# Side-chain replacements in a minibinder for a cupin domain protein

The target is a cupin domain-containing protein from Pseudonocardiaceae.

Target sequence: MRIRTADVPAGRRQGGHIRPLLTPTSAGTRAGFLAEAVLDVGEAVSEHYHPWSDEHLLVVEGAVTLEVDGHAVELSAGDASFVRRGARHVMRQHGPVPARVVLFLGPLAPSPAEGHVDTAPVPHPDAPPPRVGHPS

Starting binder sequence: SREIERMMRETRRIIAGLKAEQAEYVAKVKAVRRKLEALKKAGKQGSPEYRLLEALEDLLVGYVAGLLNKIWDAEDVLSALKKLAQ

Predicted structure:
């Protein structure tokens, strides 16, 4: 099995271009899901938390500032970080080039609707909410 | 066959039981989270009680995740049984 990023529609609702790549629906995964986030210069993923999943992230290109419960850390290519479930966080692009980040969230929420909670206004409120959980 | 249909009924009963148990534990997680939020608002996020409830929340979340995997396993069995019944 192979998923090509170019074939996966980006979610735009909370900011950036977030592509869920390996999910229960696309790959039958049970441990969690793997996604790519691309943040163009000046973009951010608005404040939110995941009630059921820990977020693991690796910066592949560029840099971001990750703010977790008001504590900021700067991450550049090759850096990894961790956001505990329930922690409010914002991810902001930093520096002169777009950022590309690989995300893994696990365990899965009991349902997609329970996987993600926005805590600040989203940049694209007409876009569909993210699917962060078991599809049933 | 009658045996396959019996196995399907038993598997559906198992799924229903697991889903009911998961809902019960989801409610327990939410109750713990309300206590954590109350302690945070009271300025006690660094307290031993807060740390204990965080550990309990992690235990319960792990339990919910384990039930989800068991539900998924049972649904795989049901899917295989449906194919055999065709």
């Amino acid at each position: 099995m192979r998923i090509r990023t170019a074939d996966v529609p980006a979610g735009r609702r909370q900011g950036g271009h977030i592509r869920p790549l390996l999910t229960p629906t696309s790959a039958g995964t049970r441990a969690g899901f793997l996604a790519e986030a691309v943040l163009d210069v000046g973009e951010a993923v608005s404040e939110h938390y995941h009630p059921w999943s820990d977020e693991h992230l690796l910066v592949v290109e560029g840099a971001v500032t990750l703010e977790v419960d008001g504590h900021a850390v700067e991450l550049s290519a090759g850096d990894a970080s961790f956001v505990r479930r329930g922690a409010r966080h914002v991810m902001r692009q930093h520096g002169p080039v777009p950022a590309r980040v690989v995300l893994f969230l696990g365990p899965l929420a009991p349902s997609p609707a329970e996987g993600h909670v926005d805590t600040a206004p989203v940049p694209h409120p007409d876009a569909p909410p993210p699917r962060v959980g078991h599809p049933s | 066959s009658r045996e396959i249909e019996r196995m399907m009924r038993e598997t559906r009963r198992i799924i229903a039981g697991l889903k009911a148990e998961q809902a019960e534990y989801v409610a327990k997680v939410k109750a713990v989270r309300r206590k954590l939020e109350a302690l945070k608002k009271a300025g006690k996020q660094g307290s031993p009680e807060y740390r204990l409830l965080e550990a309990l929340e992690d235990l319960l979340v792990g339990y919910v995740a384990g039930l989800l995997n068991k539900i998924w396993d049972a649904e795989d069995v049901l899917s295989a049984l449906k194919k055999l019944a065709q």

All structures and binding effects described here are predicted by computation, and none has been measured.

## 1. V26L/R33Y/E57D/N69Y

The starting design serves as the first reference. Its V26 rests against target W52 and P110, and its R33 hydrogen-bonds to the backbone of target P51. Binder E57 and N69 only graze target R84 and R30, respectively.

Replacing all four is predicted to diminish binding. The mutant cannot be placed reliably on the target, so its contacts offer no explanation, and the reference is retained.

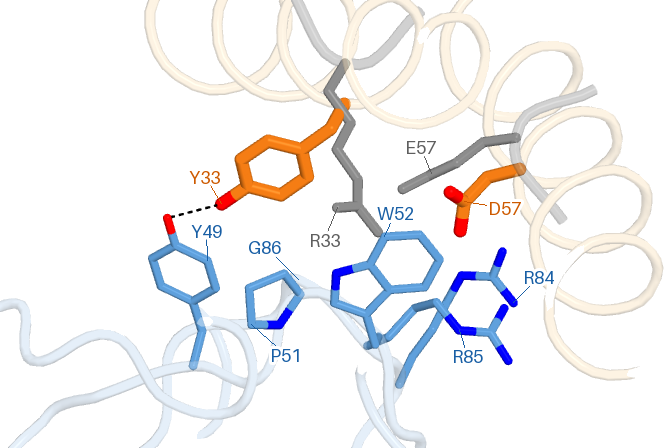
R33Y and E57D near target P51, W52, R84 and R85, with old side chains in gray, new ones in orange and target residues in blue. Each close-up shows one of several predicted models, with close polar atoms joined by dashes; the discussion ignores those that don't recur across predictions.

## 2. V64Y

Binder V64 lies against target W52. With tyrosine here, predicted binding is essentially unchanged, and valine stays.

The tyrosine keeps that contact, reaches target P110 and hydrogen-bonds to the backbone of target L108 and A109. Contacts also appear with target D69 and R84, but binder V61 parts from target W52. The gains may be offset by the cost of accommodating a larger ring.

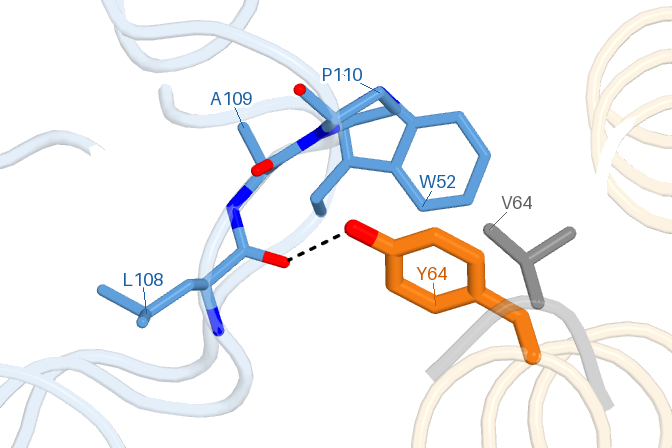
V64Y with target W52, L108, A109 and P110.

## 3. K40R

Binder K40 has no persistent partner on the target. The predicted effect of arginine is neutral, so it is not adopted. It finds no stable partner either, as seems reasonable for a swap that preserves charge, although binder W72 picks up a contact with target P135.

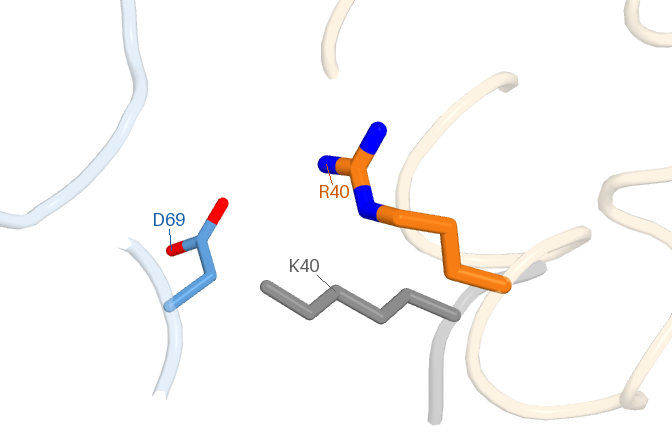
K40R near target D69.

## 4. V26L/R33K/V61A/L68K

In the reference, V26 touches target W52 and P110, and R33 bonds to the backbone of target P51. Binder V61 meets target W52 and R85, while L68 meets target H134.

This combination is expected to reduce affinity sharply and is set aside. No dependable bound arrangement emerges. Shrinking one nonpolar contact residue and putting a charge on another could erode the packing, but the individual effects cannot be separated.

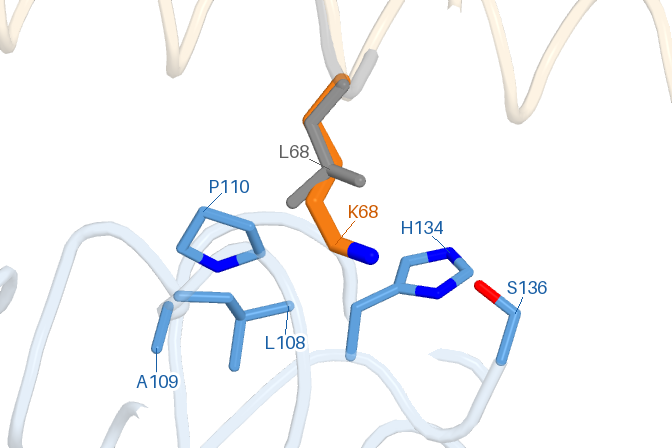
L68K near target L108, P110 and H134, with the mutant superimposed on the reference pose.

## 5. N69A

Binder N69, in the second helix, makes only glancing contact with target R30. The alanine mutant is superior by the score and becomes the reference.

Its methyl group sits against target R30. Alanine also favors a helix much more than asparagine does, so the gain may reflect a steadier helix as well as a closer fit.

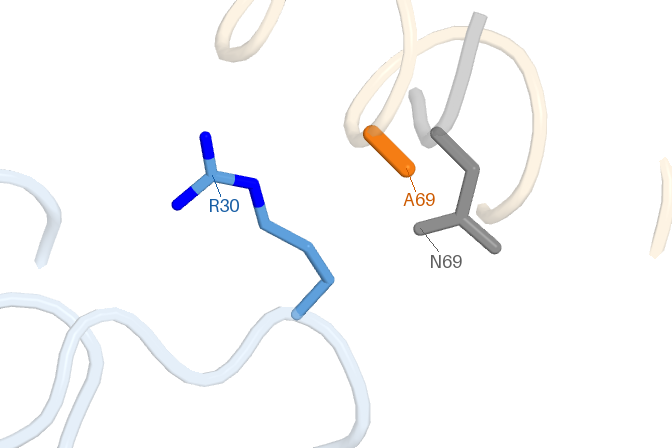
N69A beside target R30.

## 6. V26A

From the first helix, binder V26 spans target W52 and P110. Shortening it to alanine is predicted to diminish binding, and valine is kept. Alanine still touches the tryptophan but no longer reaches the proline, which suggests that this nonpolar patch needs more than a methyl group to cover it.

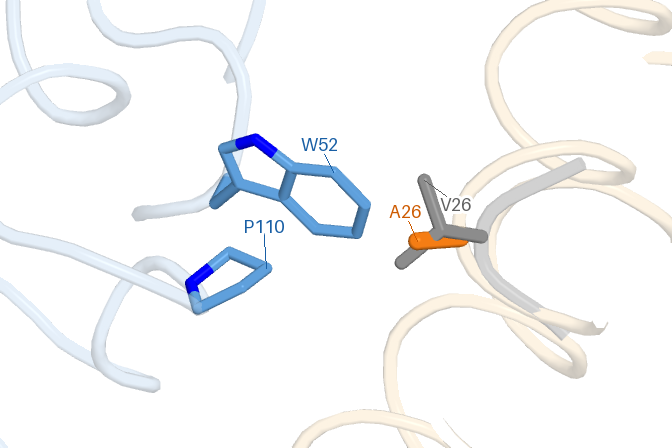
V26A with target W52 and P110.

## 7. R33Q

Binder R33 donates a hydrogen bond to the backbone of target P51. The predicted effect of glutamine is strongly positive, and R33Q joins N69A in the reference.

Glutamine preserves the hydrogen bond. Elsewhere, salt bridges form from binder K30 to target E114 and from binder K40 to target D69, and binder E54 settles against target R84. A shorter, neutral donor may avoid repulsion from nearby target R85 and let the helices seat better.

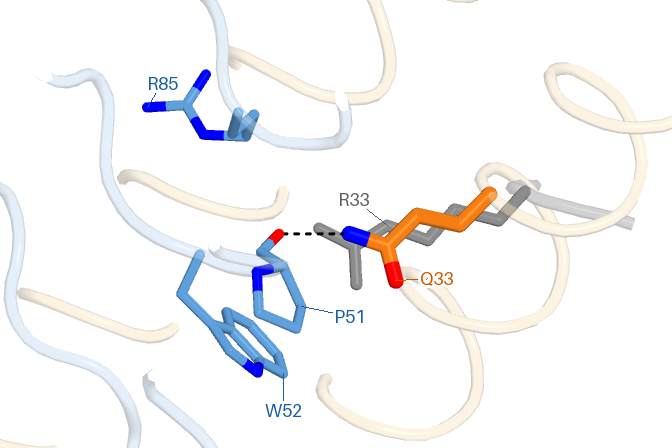
R33Q with target P51, W52 and R85.

## 8. K30M/Q33L/E37K/E54P

Binder K30 pairs with target E114, Q33 bonds to the backbone of target P51, and E37 has no lasting contact. Binder E54 engages target R84 through packing, a salt bridge and a backbone hydrogen bond.

The mutant is far inferior by the score and is dropped. Its placement on the target is uncertain. Leucine's side chain cannot form a hydrogen bond, methionine cannot form a salt bridge, and proline may distort the second helix; any of these could contribute.

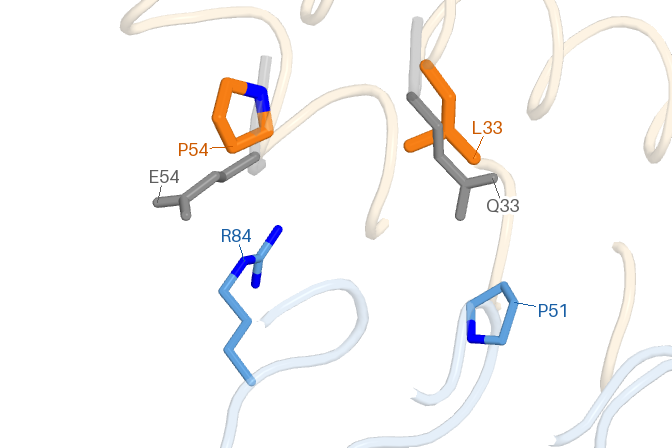
E54P and Q33L near target R84 and P51.

## 9. K40R/V61D/A69R/W72Q

Binder K40 pairs with target D69, and binder A69 touches target R30. Binder V61 nestles among target W52, R85 and P107, while W72 covers target P24, R30, L108 and H134.

Together, the replacements are predicted to diminish binding greatly, and none is kept. The model yields no trustworthy complex. Because K40R alone was neutral in an earlier background, suspicion falls on the others, which put a charge on a largely nonpolar patch, set arginine beside arginine and remove a broad aromatic surface.

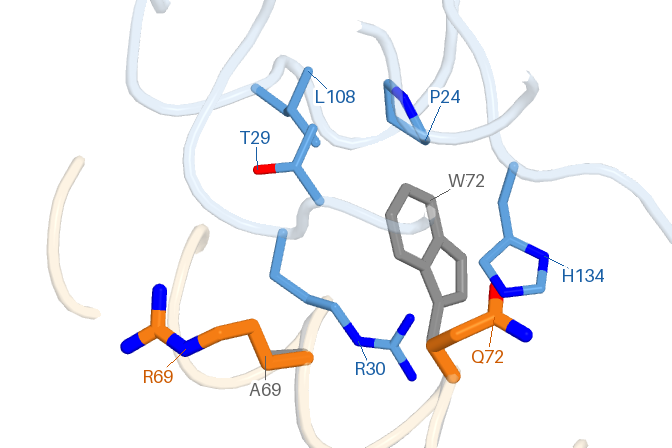
W72Q and A69R, overlaid on the reference pose, with target P24, R30, L108 and H134.

## 10. V29I/V64E/L68R/D76E

Binder V29 and V64 both lean on target W52. Binder L68 skims the target loop from L108 to P110, and D76 forms a salt bridge with target R30. The predicted effect of replacing them is strongly negative, so the reference stands.

The new I29 and E64 still touch target W52, E76 keeps the salt bridge, and R68 lies along the loop, bonding to the backbone of target L108. However, binder V26 loses target P110, and binder V61 loses target W52. One plausible cost is the carboxylate pressed against tryptophan, where it would shed water with little compensation.

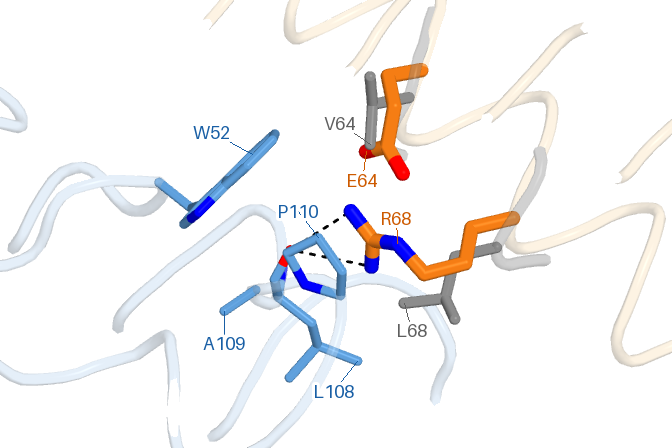
L68R and V64E with target W52, L108, A109 and P110.

## 11. R51K/L52A/E54Q/L59R

Of these second-helix residues, only E54 steadily engages the target, at R84. The four replacements are expected to enhance affinity, and all pass into the reference.

Binder Q54 gives up the salt bridge to target R84 but retains the packing and backbone hydrogen bond. Binder W72 gains a hydrogen bond to target H134, while binder A69 loses its contact with target R30. The other three new residues stay clear of the target, though they might influence the helix itself. No single replacement can be credited.

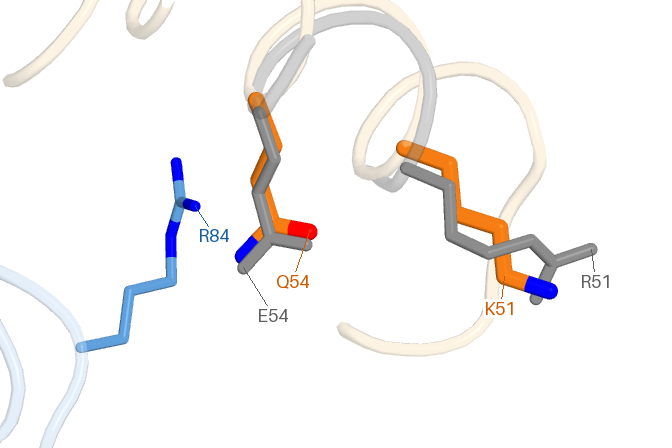
E54Q and R51K near target R84.

## 12. E75L

Binder E75 lies at the edge of the interface, just brushing target H134. Leucine leaves expected affinity about where it was and is not retained. It makes no stable contact, and the hydrogen bond from binder W72 to target H134 disappears, suggesting that this bond contributes little.

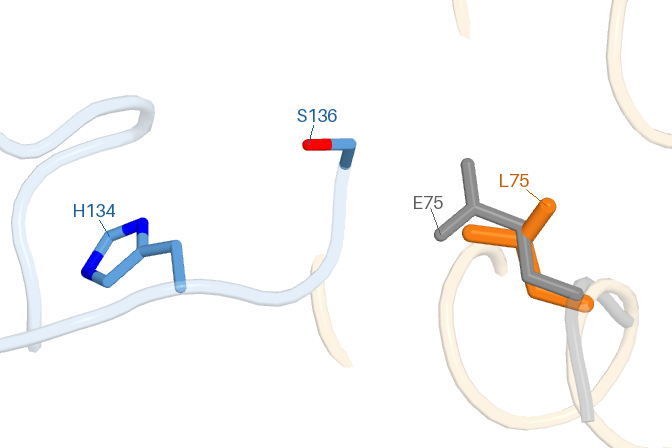
E75L near target H134 and S136.

## 13. E57Y

Binder E57 forms a salt bridge with target R84 and rests against target R85. By the score, the tyrosine mutant is inferior, so glutamate remains.

Tyrosine maintains the contact with target R85 and adds a hydrogen bond to the backbone of target P51. The salt bridge is gone, however, as is the backbone hydrogen bond between binder Q54 and target R84. Beside two arginines, a negative charge appears more useful than an aromatic ring.

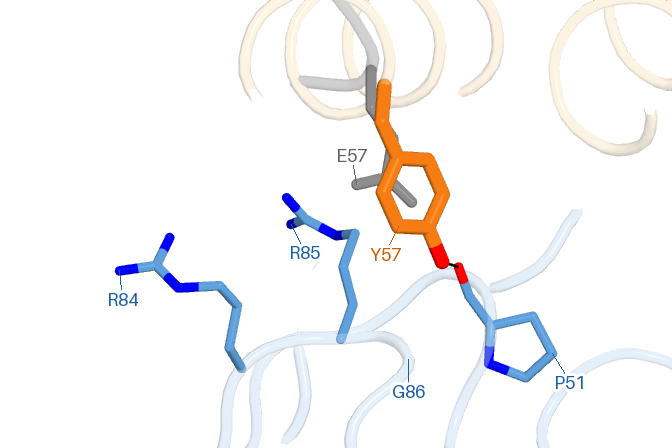
E57Y with target P51, R84, R85 and G86.

## 14. E75G

Glycine removes the side chain of binder E75, which only grazes target H134. The mutant is level with the reference by the score and is not carried forward. Glycine has no lasting target contact, and binder W72 again loses its hydrogen bond. Even a residue that favors helices poorly seems tolerable here.

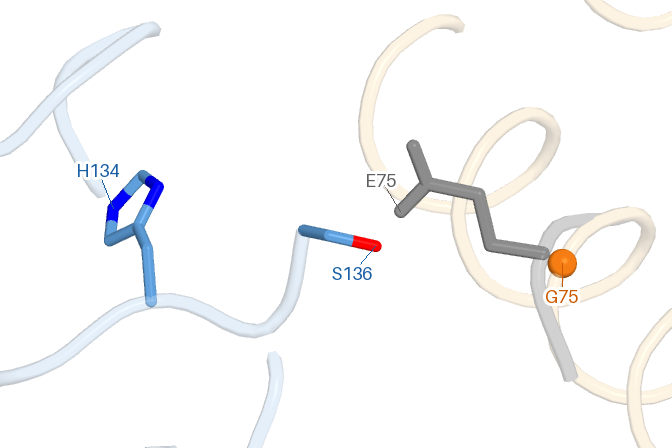
E75G near target H134 and S136.

## 15. Q33Y

The amide of binder Q33 bonds to the backbone of target P51. Exchanging it for tyrosine is expected to reduce affinity, and glutamine stays.

The ring lies against target Y49 and G86, but the hydrogen bond is lost. Taken with R33Q, this suggests that the site favors a neutral side chain with the reach and geometry to bond to that backbone.

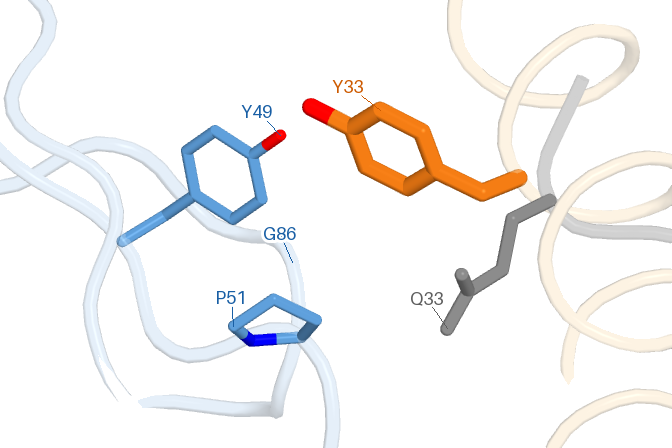
Q33Y with target Y49, P51 and G86.

## 16. E75I

Isoleucine puts a branched, nonpolar group in place of binder E75, a marginal neighbor of target H134. No appreciable change in binding is predicted, and the reference holds. As with leucine and glycine, no steady contact forms and binder W72 loses its hydrogen bond, so the position appears largely indifferent to these side chains.

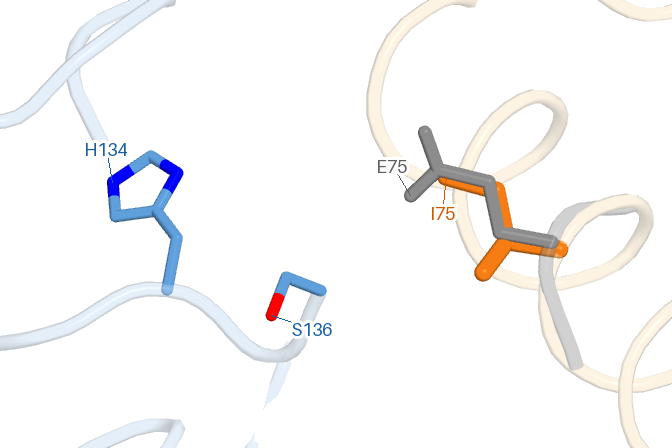
E75I near target H134 and S136.

## 17. D58P

Binder D58, within the second helix, forms salt bridges with target R84 and R85. Proline is predicted to diminish binding severely and is rejected.

It scarcely reaches target R85. Binder Q54 loses its hold on target R84, and binder E57 shifts its salt bridge from target R84 to R85, while binder A69 regains contact with target R30. Proline removes both a negative charge and a backbone hydrogen-bond donor, so lost attraction and helix distortion probably both contribute.

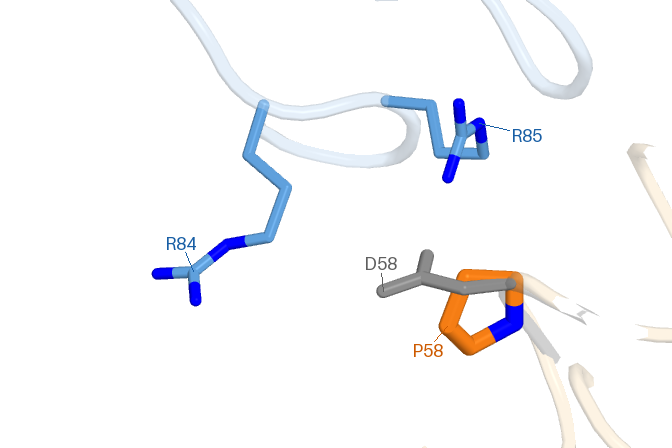
D58P with target R84 and R85.

## What the predictions favor

The best design is mutant 11, which carries R33Q/R51K/L52A/E54Q/L59R/N69A relative to the start. It is far superior to the starting design by the score, and its interface is modelled with confidence.

Final binder sequence: SREIERMMRETRRIIAGLKAEQAEYVAKVKAVQRKLEALKKAGKQGSPEYKALQALEDRLVGYVAGLLAKIWDAEDVLSALKKLAQ

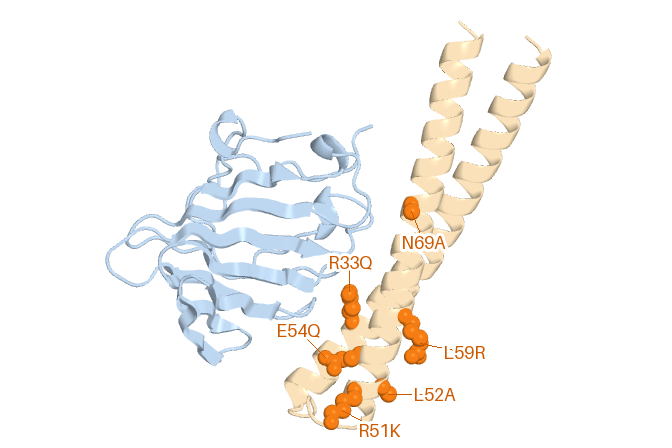
The final complex, with the target in pale blue, the binder in pale orange and side chains that differ from the start as orange spheres.

The predictions favor a nonpolar helical face laid across a site made mostly of target loops. Binder V26, V29, V61 and V64 gather around target W52, binder A65 meets target P107, and binder W72 covers target P24, R30, L108 and H134. Acidic residues complement the surrounding arginines: binder E57 and D58 at target R84 and R85, and binder D73 and D76 at target R30. Binder K40 adds a salt bridge to target D69.

The clearest single gains in predicted binding come from glutamine at binder position 33, a neutral donor to the backbone of target P51, and alanine at binder position 69. Glutamine at binder position 54 is supported only as part of a group, and position 75 accepts every replacement tried.

On the binder, the predictions disfavor trimming V26 to alanine, placing tyrosine at 33 or 57, and putting proline at 58. Charges at 61, 64 or 68 and the loss of W72 also warrant caution, although that evidence comes only from combined replacements.